The target is a DUF1330 domain-containing protein from Burkholderiales.

Target sequence: MAAYAIGFITAHNTDWQKEYGEKMPAVFARHQGKVLAKSGAQKLEGDLQVGAMVVVVEFPTAEHAQAWYTDPEHEHLKQLRRTGADFDLILVNGI

Starting antibody Fv, with heavy (HC) and light (LC) chains each numbered sequentially: VH: QVQLQQPGAELVKPGASVKLSCKASGYTDTNDKMNWVKQRPGQGLEWIGNVYPSSGDTNYNEKFKNKATLTVDTSSSTAYMQLSSLTSDDSAFYYCVRSDKSGGYYWGQGTLVTVSA VL: EIVMTQAAPSVPVTPGESVSISCRSSKSLLDLFGTTFLNWFLQRPGQSPQLLIYRASNRYSGVPDRFSGSGSETAFTLRTSRVEAEDVGVYYCMQSYDARLTFGSGTKLELK

In silico complex, binder last:
Amino acid sequence: MAAYAIGFITAHNTDWQKEYGEKMPAVFARHQGKVLAKSGAQKLEGDLQVGAMVVVVEFPTAEHAQAWYTDPEHEHLKQLRRTGADFDLILVNGI
Amino acid sequence: QVQLQQPGAELVKPGASVKLSCKASGYTDTNDKMNWVKQRPGQGLEWIGNVYPSSGDTNYNEKFKNKATLTVDTSSSTAYMQLSSLTSDDSAFYYCVRSDKSGGYYWGQGTLVTVSA
Amino acid sequence: EIVMTQAAPSVPVTPGESVSISCRSSKSLLDLFGTTFLNWFLQRPGQSPQLLIYRASNRYSGVPDRFSGSGSETAFTLRTSRVEAEDVGVYYCMQSYDARLTFGSGTKLELK
Repeated sequence: MAAYAIGFITAHNTDWQKEYGEKMPAVFARHQGKVLAKSGAQKLEGDLQVGAMVVVVEFPTAEHAQAWYTDPEHEHLKQLRRTGADFDLILVNGI
Repeated sequence: QVQLQQPGAELVKPGASVKLSCKASGYTDTNDKMNWVKQRPGQGLEWIGNVYPSSGDTNYNEKFKNKATLTVDTSSSTAYMQLSSLTSDDSAFYYCVRSDKSGGYYWGQGTLVTVSA
Repeated sequence: EIVMTQAAPSVPVTPGESVSISCRSSKSLLDLFGTTFLNWFLQRPGQSPQLLIYRASNRYSGVPDRFSGSGSETAFTLRTSRVEAEDVGVYYCMQSYDARLTFGSGTKLELK
């Protein structure tokens, strides 16, 4: 069923953000990814290290999410992002 | 931890050029920029420009485009700034400054350039 | 170009006092991913600048906890409690939102 990519990001500079922000929406669209949330997170309990922002993306299936993650254009954008951000990304299945 | 080594002083004549070095030691990420900053004695801080060690690409403050040339030698982990056509207005401390992934900014000790006849 | 303004050129203090230093930017320093790119440095006499605060509110490693930073978007404050003699020097704010770095004009902390 649906799958959810959850990312935790902290930027160290903005050099990569214009290209990333301009090109990533098309990569999401190609794989039917829908951004459901993009905000700072309020810690309610525990010691999870949350970055400056949490992003939640819904995909129709886990296979769509995997195809998004391995997309050749996304691979370029990952390398660009890694020059200026820390990023942790997990994939979870929906119910 | 990154350390930046700069020579302490340079005495130069008006009209000449000088090439200032900044040698990085410790862990460095080639994606982090090397910046150069001018400070006249008793004055504020003025950004000159930066260089990306991975590509050699540069950005300059418009004020310094015709004064400073920034380069990097990755094999020696050394960044350079050449100042041309020196005048007394160029007498200042010149710092190299590098960021890291944790949000740190590391400053060299600065090179005092004195332009004197 | 992002202009950084420190309105106070100097602040005289007595040891043990608390002090606040203000900085304003000509545009928001908040990026698309929730990071605010404002940094504070202290330059002690005869030394190069040293980082105190990064990303508006994070104390750099080894910086005493009497230093704190606050603010959002365009208005920022550095606070130090119980000023000590070693805190004398010039405090600069710097934006790193743009790769073309710009600094405030500095605020000198002087003992009375």

All structures and binding outcomes here come from computer models of the complex, not from measurements.

Problem: What does HC Lys101His + LC Phe37Trp do to the starting design?

Solution: Predicted affinity decreases. In CDR-H3, His101 keeps the backbone hydrogen bond to target His12 and adds packing there. In CDR-L1, Trp37 covers the target's Ala11–Thr14 stretch, as Phe did. These contacts do not explain the decline.

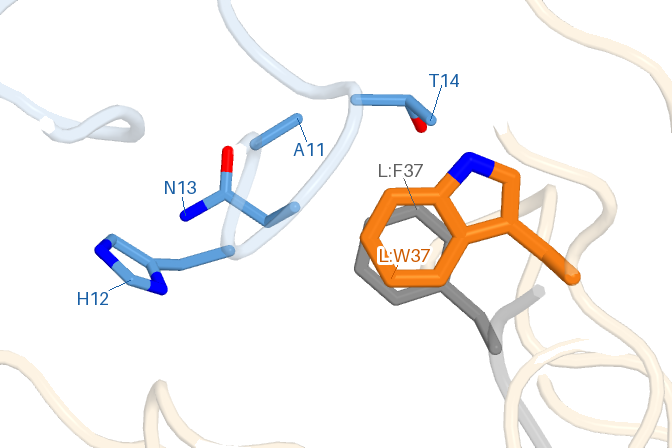
LC Phe37Trp beside target Ala11–Thr14, with the old side chain gray, the new one orange and target residues blue. Only one of the repeated predictions is pictured each time, with dashes for its possible hydrogen bonds; the description keeps to bonds found in a majority of the models.

Problem: How does HC Lys101Val fare alone?

Solution: It is expected to reduce affinity. The backbone hydrogen bond to target His12 disappears, and Val only grazes target His12 and Thr83. A short, branched side chain may suit this loop poorly.

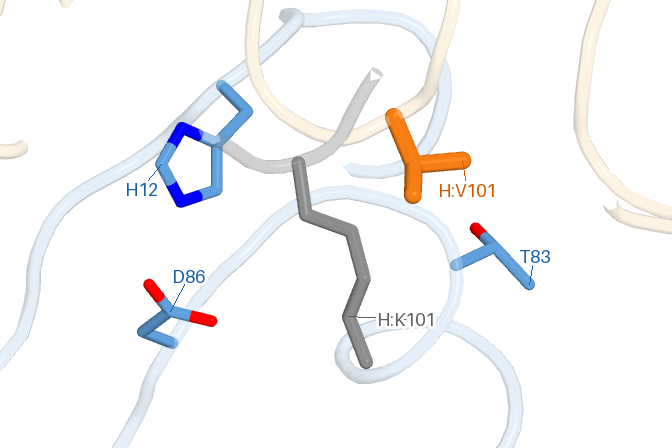
HC Lys101Val with target His12, Thr83 and Asp86.

Problem: What follows from LC Arg55Leu in CDR-L2?

Solution: The substitution is computed to be unfavorable. Arg lies against target Thr10 and hydrogen-bonds to His12, whereas Leu merely brushes target Ala11. The site appears to need a long side chain with a polar tip.

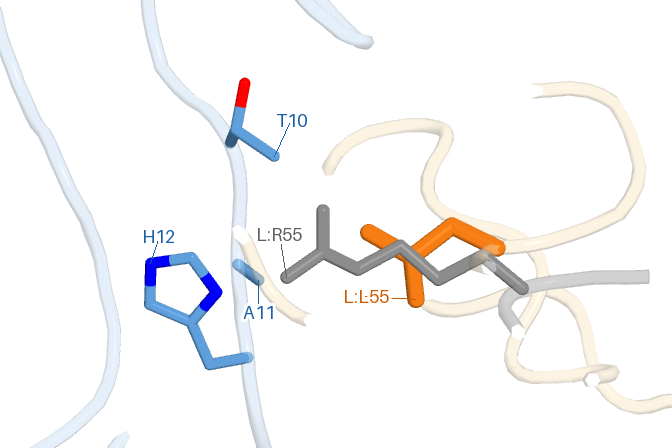
LC Arg55Leu with target Thr10, Ala11 and His12.

Problem: What is the effect of HC Asn31Phe + LC Phe33Ile?

Solution: Predicted affinity falls. In CDR-H1, Phe31 loses Asn's contact with target Thr83. In CDR-L1, Phe33 sits against target Ile9, Trp16, Gln17, Tyr20, Lys38 and Met53, while Ile reaches only Ile9, Ala11 and Met53. HC Asp32 gains a hydrogen bond to target Asn13 but approaches the like-charged Asp15. Lost aromatic packing is a plausible cause, though neither substitution is isolated.

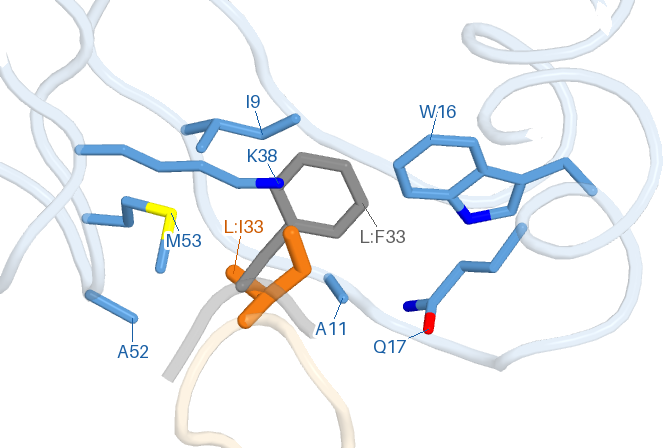
LC Phe33Ile with target Ile9, Ala11, Trp16, Gln17, Lys38 and Met53.

Problem: What happens with LC Phe33Ala?

Solution: Predicted affinity drops sharply, and the complex can no longer be modeled reliably. A methyl group cannot cover the largely hydrophobic patch beneath the ring, suggesting that this position anchors the binder.

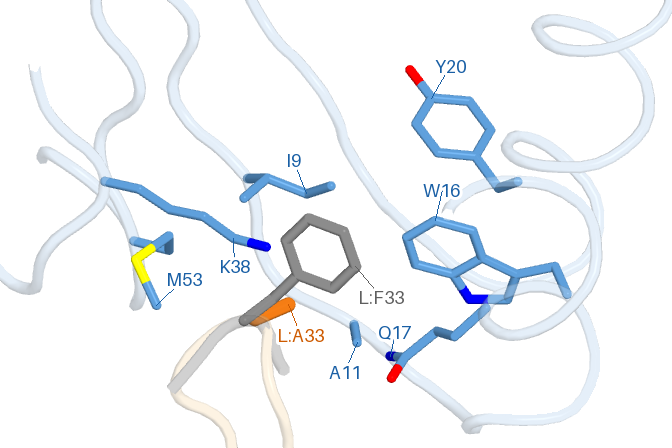
LC Phe33Ala with target Ile9, Trp16, Gln17, Tyr20, Lys38 and Met53.

Problem: Does HC Asn31Ser matter?

Solution: Predicted affinity is essentially unchanged. The smaller Ser barely reaches target Thr83, so Asn's contact there probably contributes little. The starting design remains the best so far.

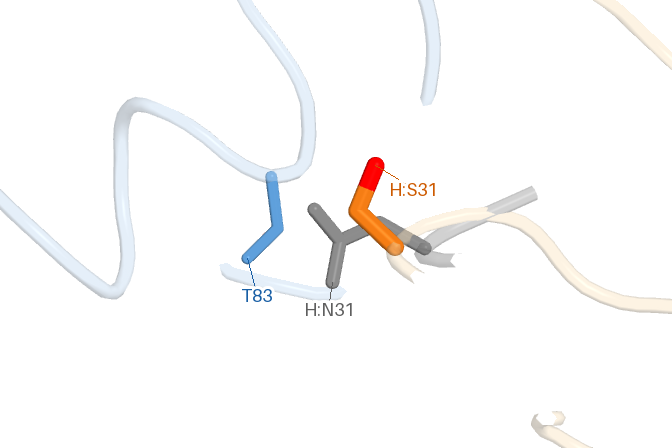
HC Asn31Ser with target Thr83.

Problem: How does LC Phe33Met + LC Phe37Tyr compare?

Solution: This mutant is computed to be strongly unfavorable, with no dependable binding arrangement. Met replaces a flat ring with a flexible chain, and Tyr adds a hydroxyl to the ring lying along target Ala11–Thr14. Either could be responsible.

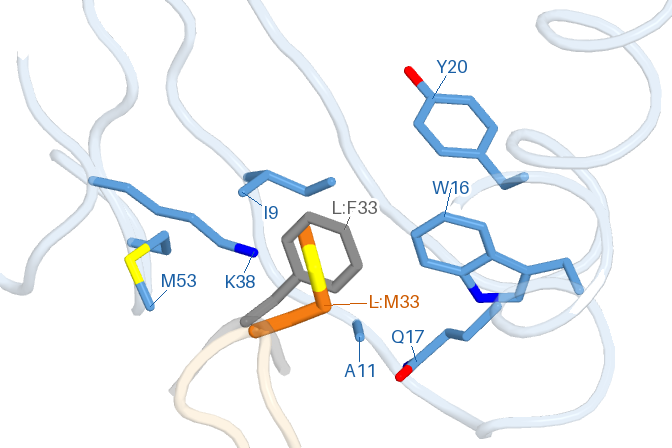
LC Phe33Met with target Ile9, Trp16, Gln17, Tyr20, Lys38 and Met53.

Problem: What does LC Ala99Lys do in CDR-L3?

Solution: It is expected to enhance affinity. Ala hardly reaches target Asp15, but Lys rests against it, plausibly helped by their opposite charges. HC Lys101 loses its backbone hydrogen bond to target His12, so that bond seems dispensable here. This mutant becomes the best design so far.

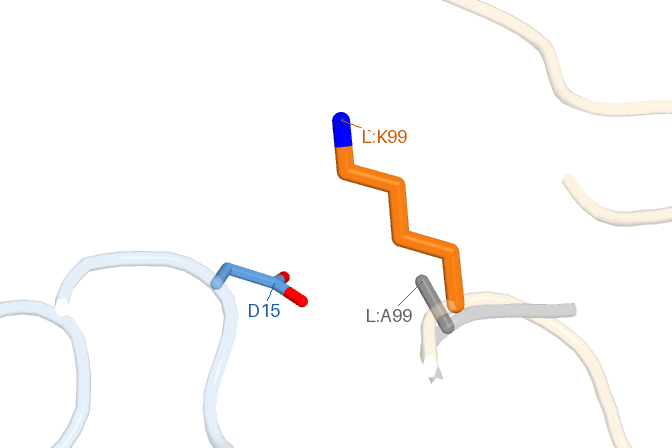
LC Ala99Lys with target Asp15.

Problem: With LC Lys99 in place, what comes of LC Asp31Trp + LC Tyr97Ser?

Solution: Predicted affinity decreases greatly, and the binder's placement becomes uncertain. Asp31 had packed against and hydrogen-bonded to target Gln17, while Tyr97 had lain against target Thr14 with a backbone hydrogen bond. Added bulk at the first site or a missing ring at the second could disrupt the fit.

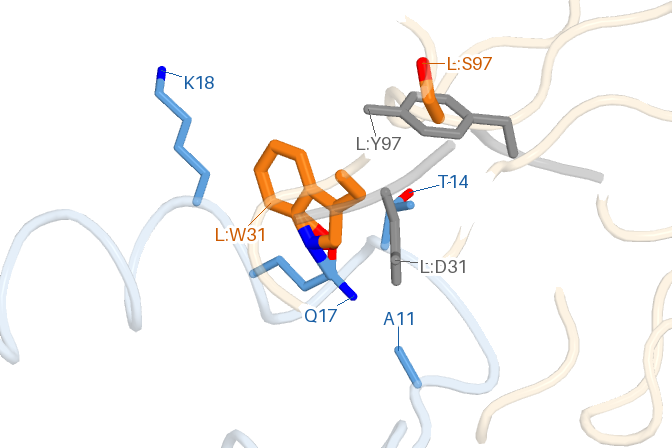
LC Asp31Trp + LC Tyr97Ser with target Ala11, Thr14, Gln17 and Lys18.

Problem: What about LC Asp31Asn + LC Phe37Tyr?

Solution: The pair is expected to reduce affinity severely, and no trustworthy complex emerges. Asn removes the charge facing target Gln17, and Tyr makes the ring beside target Ala11–Thr14 more polar. Both Tyr37 mutants fare badly, but each carries another substitution, so the cause stays open.

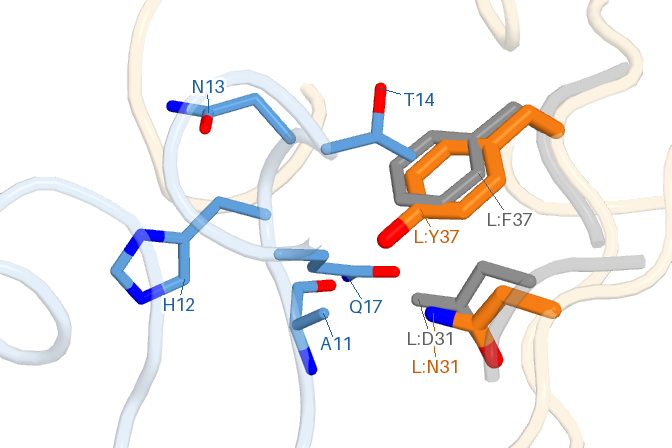
LC Asp31Asn + LC Phe37Tyr, overlaid on the earlier design's pose, with target Ala11–Thr14 and Gln17.

Problem: How does LC Leu32Asn + LC Arg55Lys change things?

Solution: Predicted affinity increases. Asn32, like Leu, only skims target Gln17, Lys38 and Met53. In the best design so far, Arg55 has only faint contact with target Thr10–His12, whereas Lys forms a hydrogen bond to His12.

Elsewhere, HC Lys101 regains its bond to target His12 and LC Phe33 gains packing against target Lys38. However, LC Lys99 stops packing against target Asp15, and HC Asp32 nears that like charge. The bonds to His12 may explain the gain, though neither substitution is tested alone. Both are carried forward.

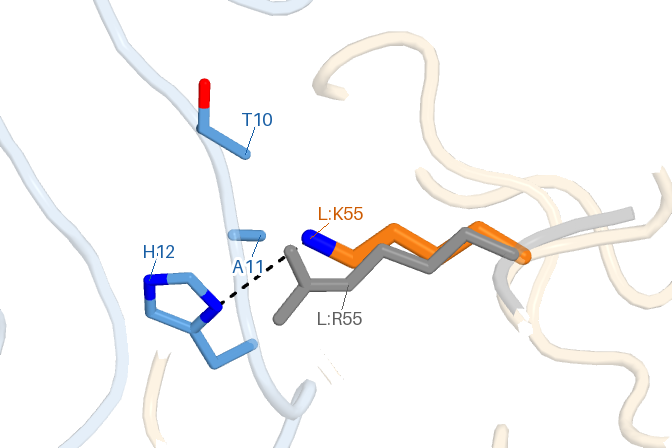
LC Arg55Lys with target Thr10, Ala11 and His12.

Problem: What does HC Lys33Phe do in CDR-H1?

Solution: It is computed to be unfavorable. The salt bridge to target Asp15 is lost, and Phe scarcely meets target Asn13 and Thr83. The binder shifts, breaking the hydrogen bonds from HC Tyr52 to target Asp15 and from HC Lys101 to target His12. New contacts from HC Asn31 to target Arg82 and Asp86, and from HC Asp32 to target His12, apparently cannot compensate. The charge pair likely holds the heavy chain in position.

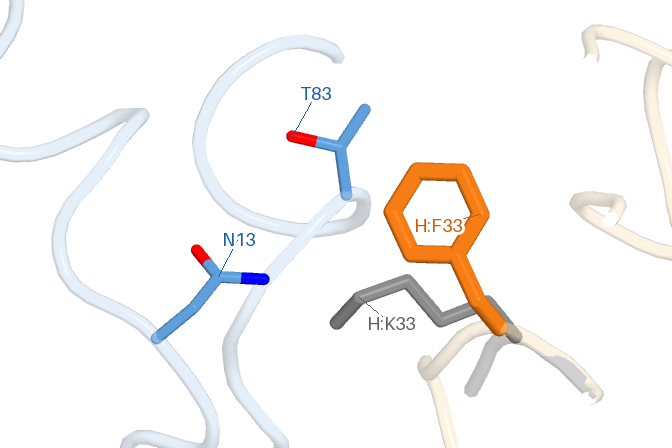
HC Lys33Phe, with the old binder overlaid on the new pose, beside target Asn13 and Thr83.

Problem: What results from LC Phe33Trp + LC Gly34Val?

Solution: Predicted affinity falls steeply. Trp keeps the contacts of Phe and adds target Tyr20, which Phe no longer packs against in this design. Val presses on target Met53, which Gly only grazes. The added contacts do not explain the outcome, though the larger ring or the branching near the backbone might strain the loop.

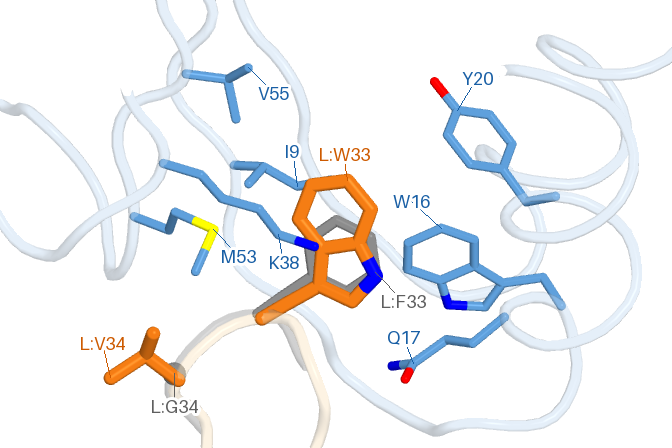
LC Phe33Trp + LC Gly34Val with target Ile9, Trp16, Gln17, Tyr20, Lys38 and Met53.

Problem: How does LC Phe33Val fare?

Solution: It is expected to reduce affinity greatly. Val retains target Ile9, Trp16 and Met53 but loses Gln17 and Lys38, despite a new backbone hydrogen bond between LC Asn32 and target Gln17. As with Ala, hydrophobic character without the ring's breadth seems insufficient.

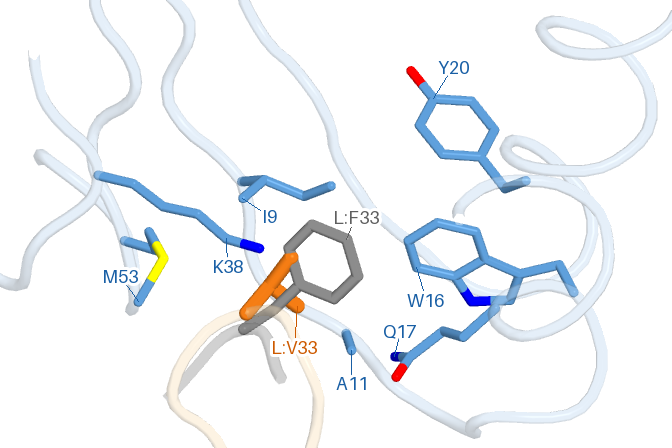
LC Phe33Val with target Ile9, Trp16, Gln17, Tyr20, Lys38 and Met53.

Problem: What is the effect of LC Phe33Tyr + LC Gly34Leu?

Solution: The pair is computed to be favorable. Tyr keeps a Phe-sized ring against target Ile9, Trp16, Gln17 and Met53, though not Lys38. Where Gly only brushes target Ala52 and Met53, Leu settles against Ser39 and Met53. Extending the packing while preserving the ring may be what helps, but the credit cannot be divided. Both substitutions are kept.

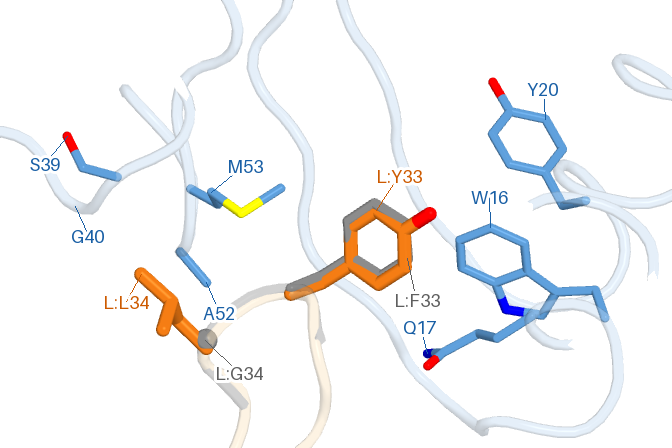
LC Phe33Tyr + LC Gly34Leu with target Trp16, Gln17, Tyr20, Ser39, Ala52 and Met53.

The best design overall carries LC Leu32Asn + Phe33Tyr + Gly34Leu + Arg55Lys + Ala99Lys. Its predicted affinity is far higher than at the start, and its interface is modeled with confidence.

Final sequence: VH: QVQLQQPGAELVKPGASVKLSCKASGYTDTNDKMNWVKQRPGQGLEWIGNVYPSSGDTNYNEKFKNKATLTVDTSSSTAYMQLSSLTSDDSAFYYCVRSDKSGGYYWGQGTLVTVSA VL: EIVMTQAAPSVPVTPGESVSISCRSSKSLLDNYLTTFLNWFLQRPGQSPQLLIYKASNRYSGVPDRFSGSGSETAFTLRTSRVEAEDVGVYYCMQSYDKRLTFGSGTKLELK

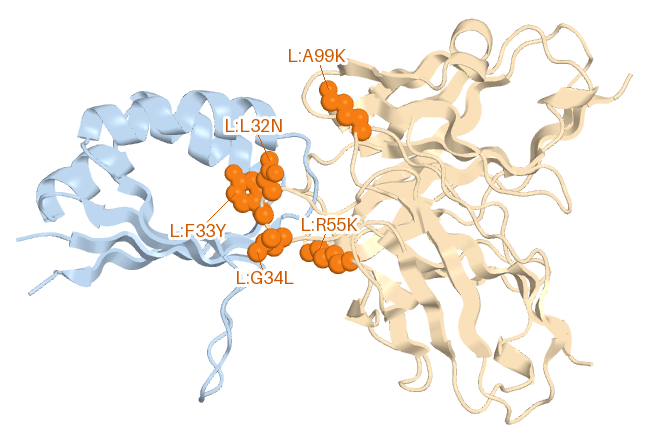
The final complex, with the target pale blue, the binder pale orange and the substituted side chains as orange spheres.

Against this target, the predictions favor Phe or Tyr at LC 33, on the patch around target Ile9, Trp16 and Met53, with Leu at LC 34 when paired with Tyr. They favor a long, positive hydrogen-bond donor at LC 55 for target His12, and Lys at HC 33 for target Asp15, supported by HC Tyr52. Lys is also preferred at HC 101 and LC 99, although Lys99's packing does not persist. LC Asp31, Phe37 and Tyr97 line target Ala11–Thr14 and Gln17 and seem worth keeping, though they are changed only in pairs.

The predictions disfavor small or aliphatic side chains at LC 33, the Trp33–Val34 combination, and hydrophobic replacements at HC 33, HC 101 or LC 55. Extra contacts alone do not ensure higher predicted affinity.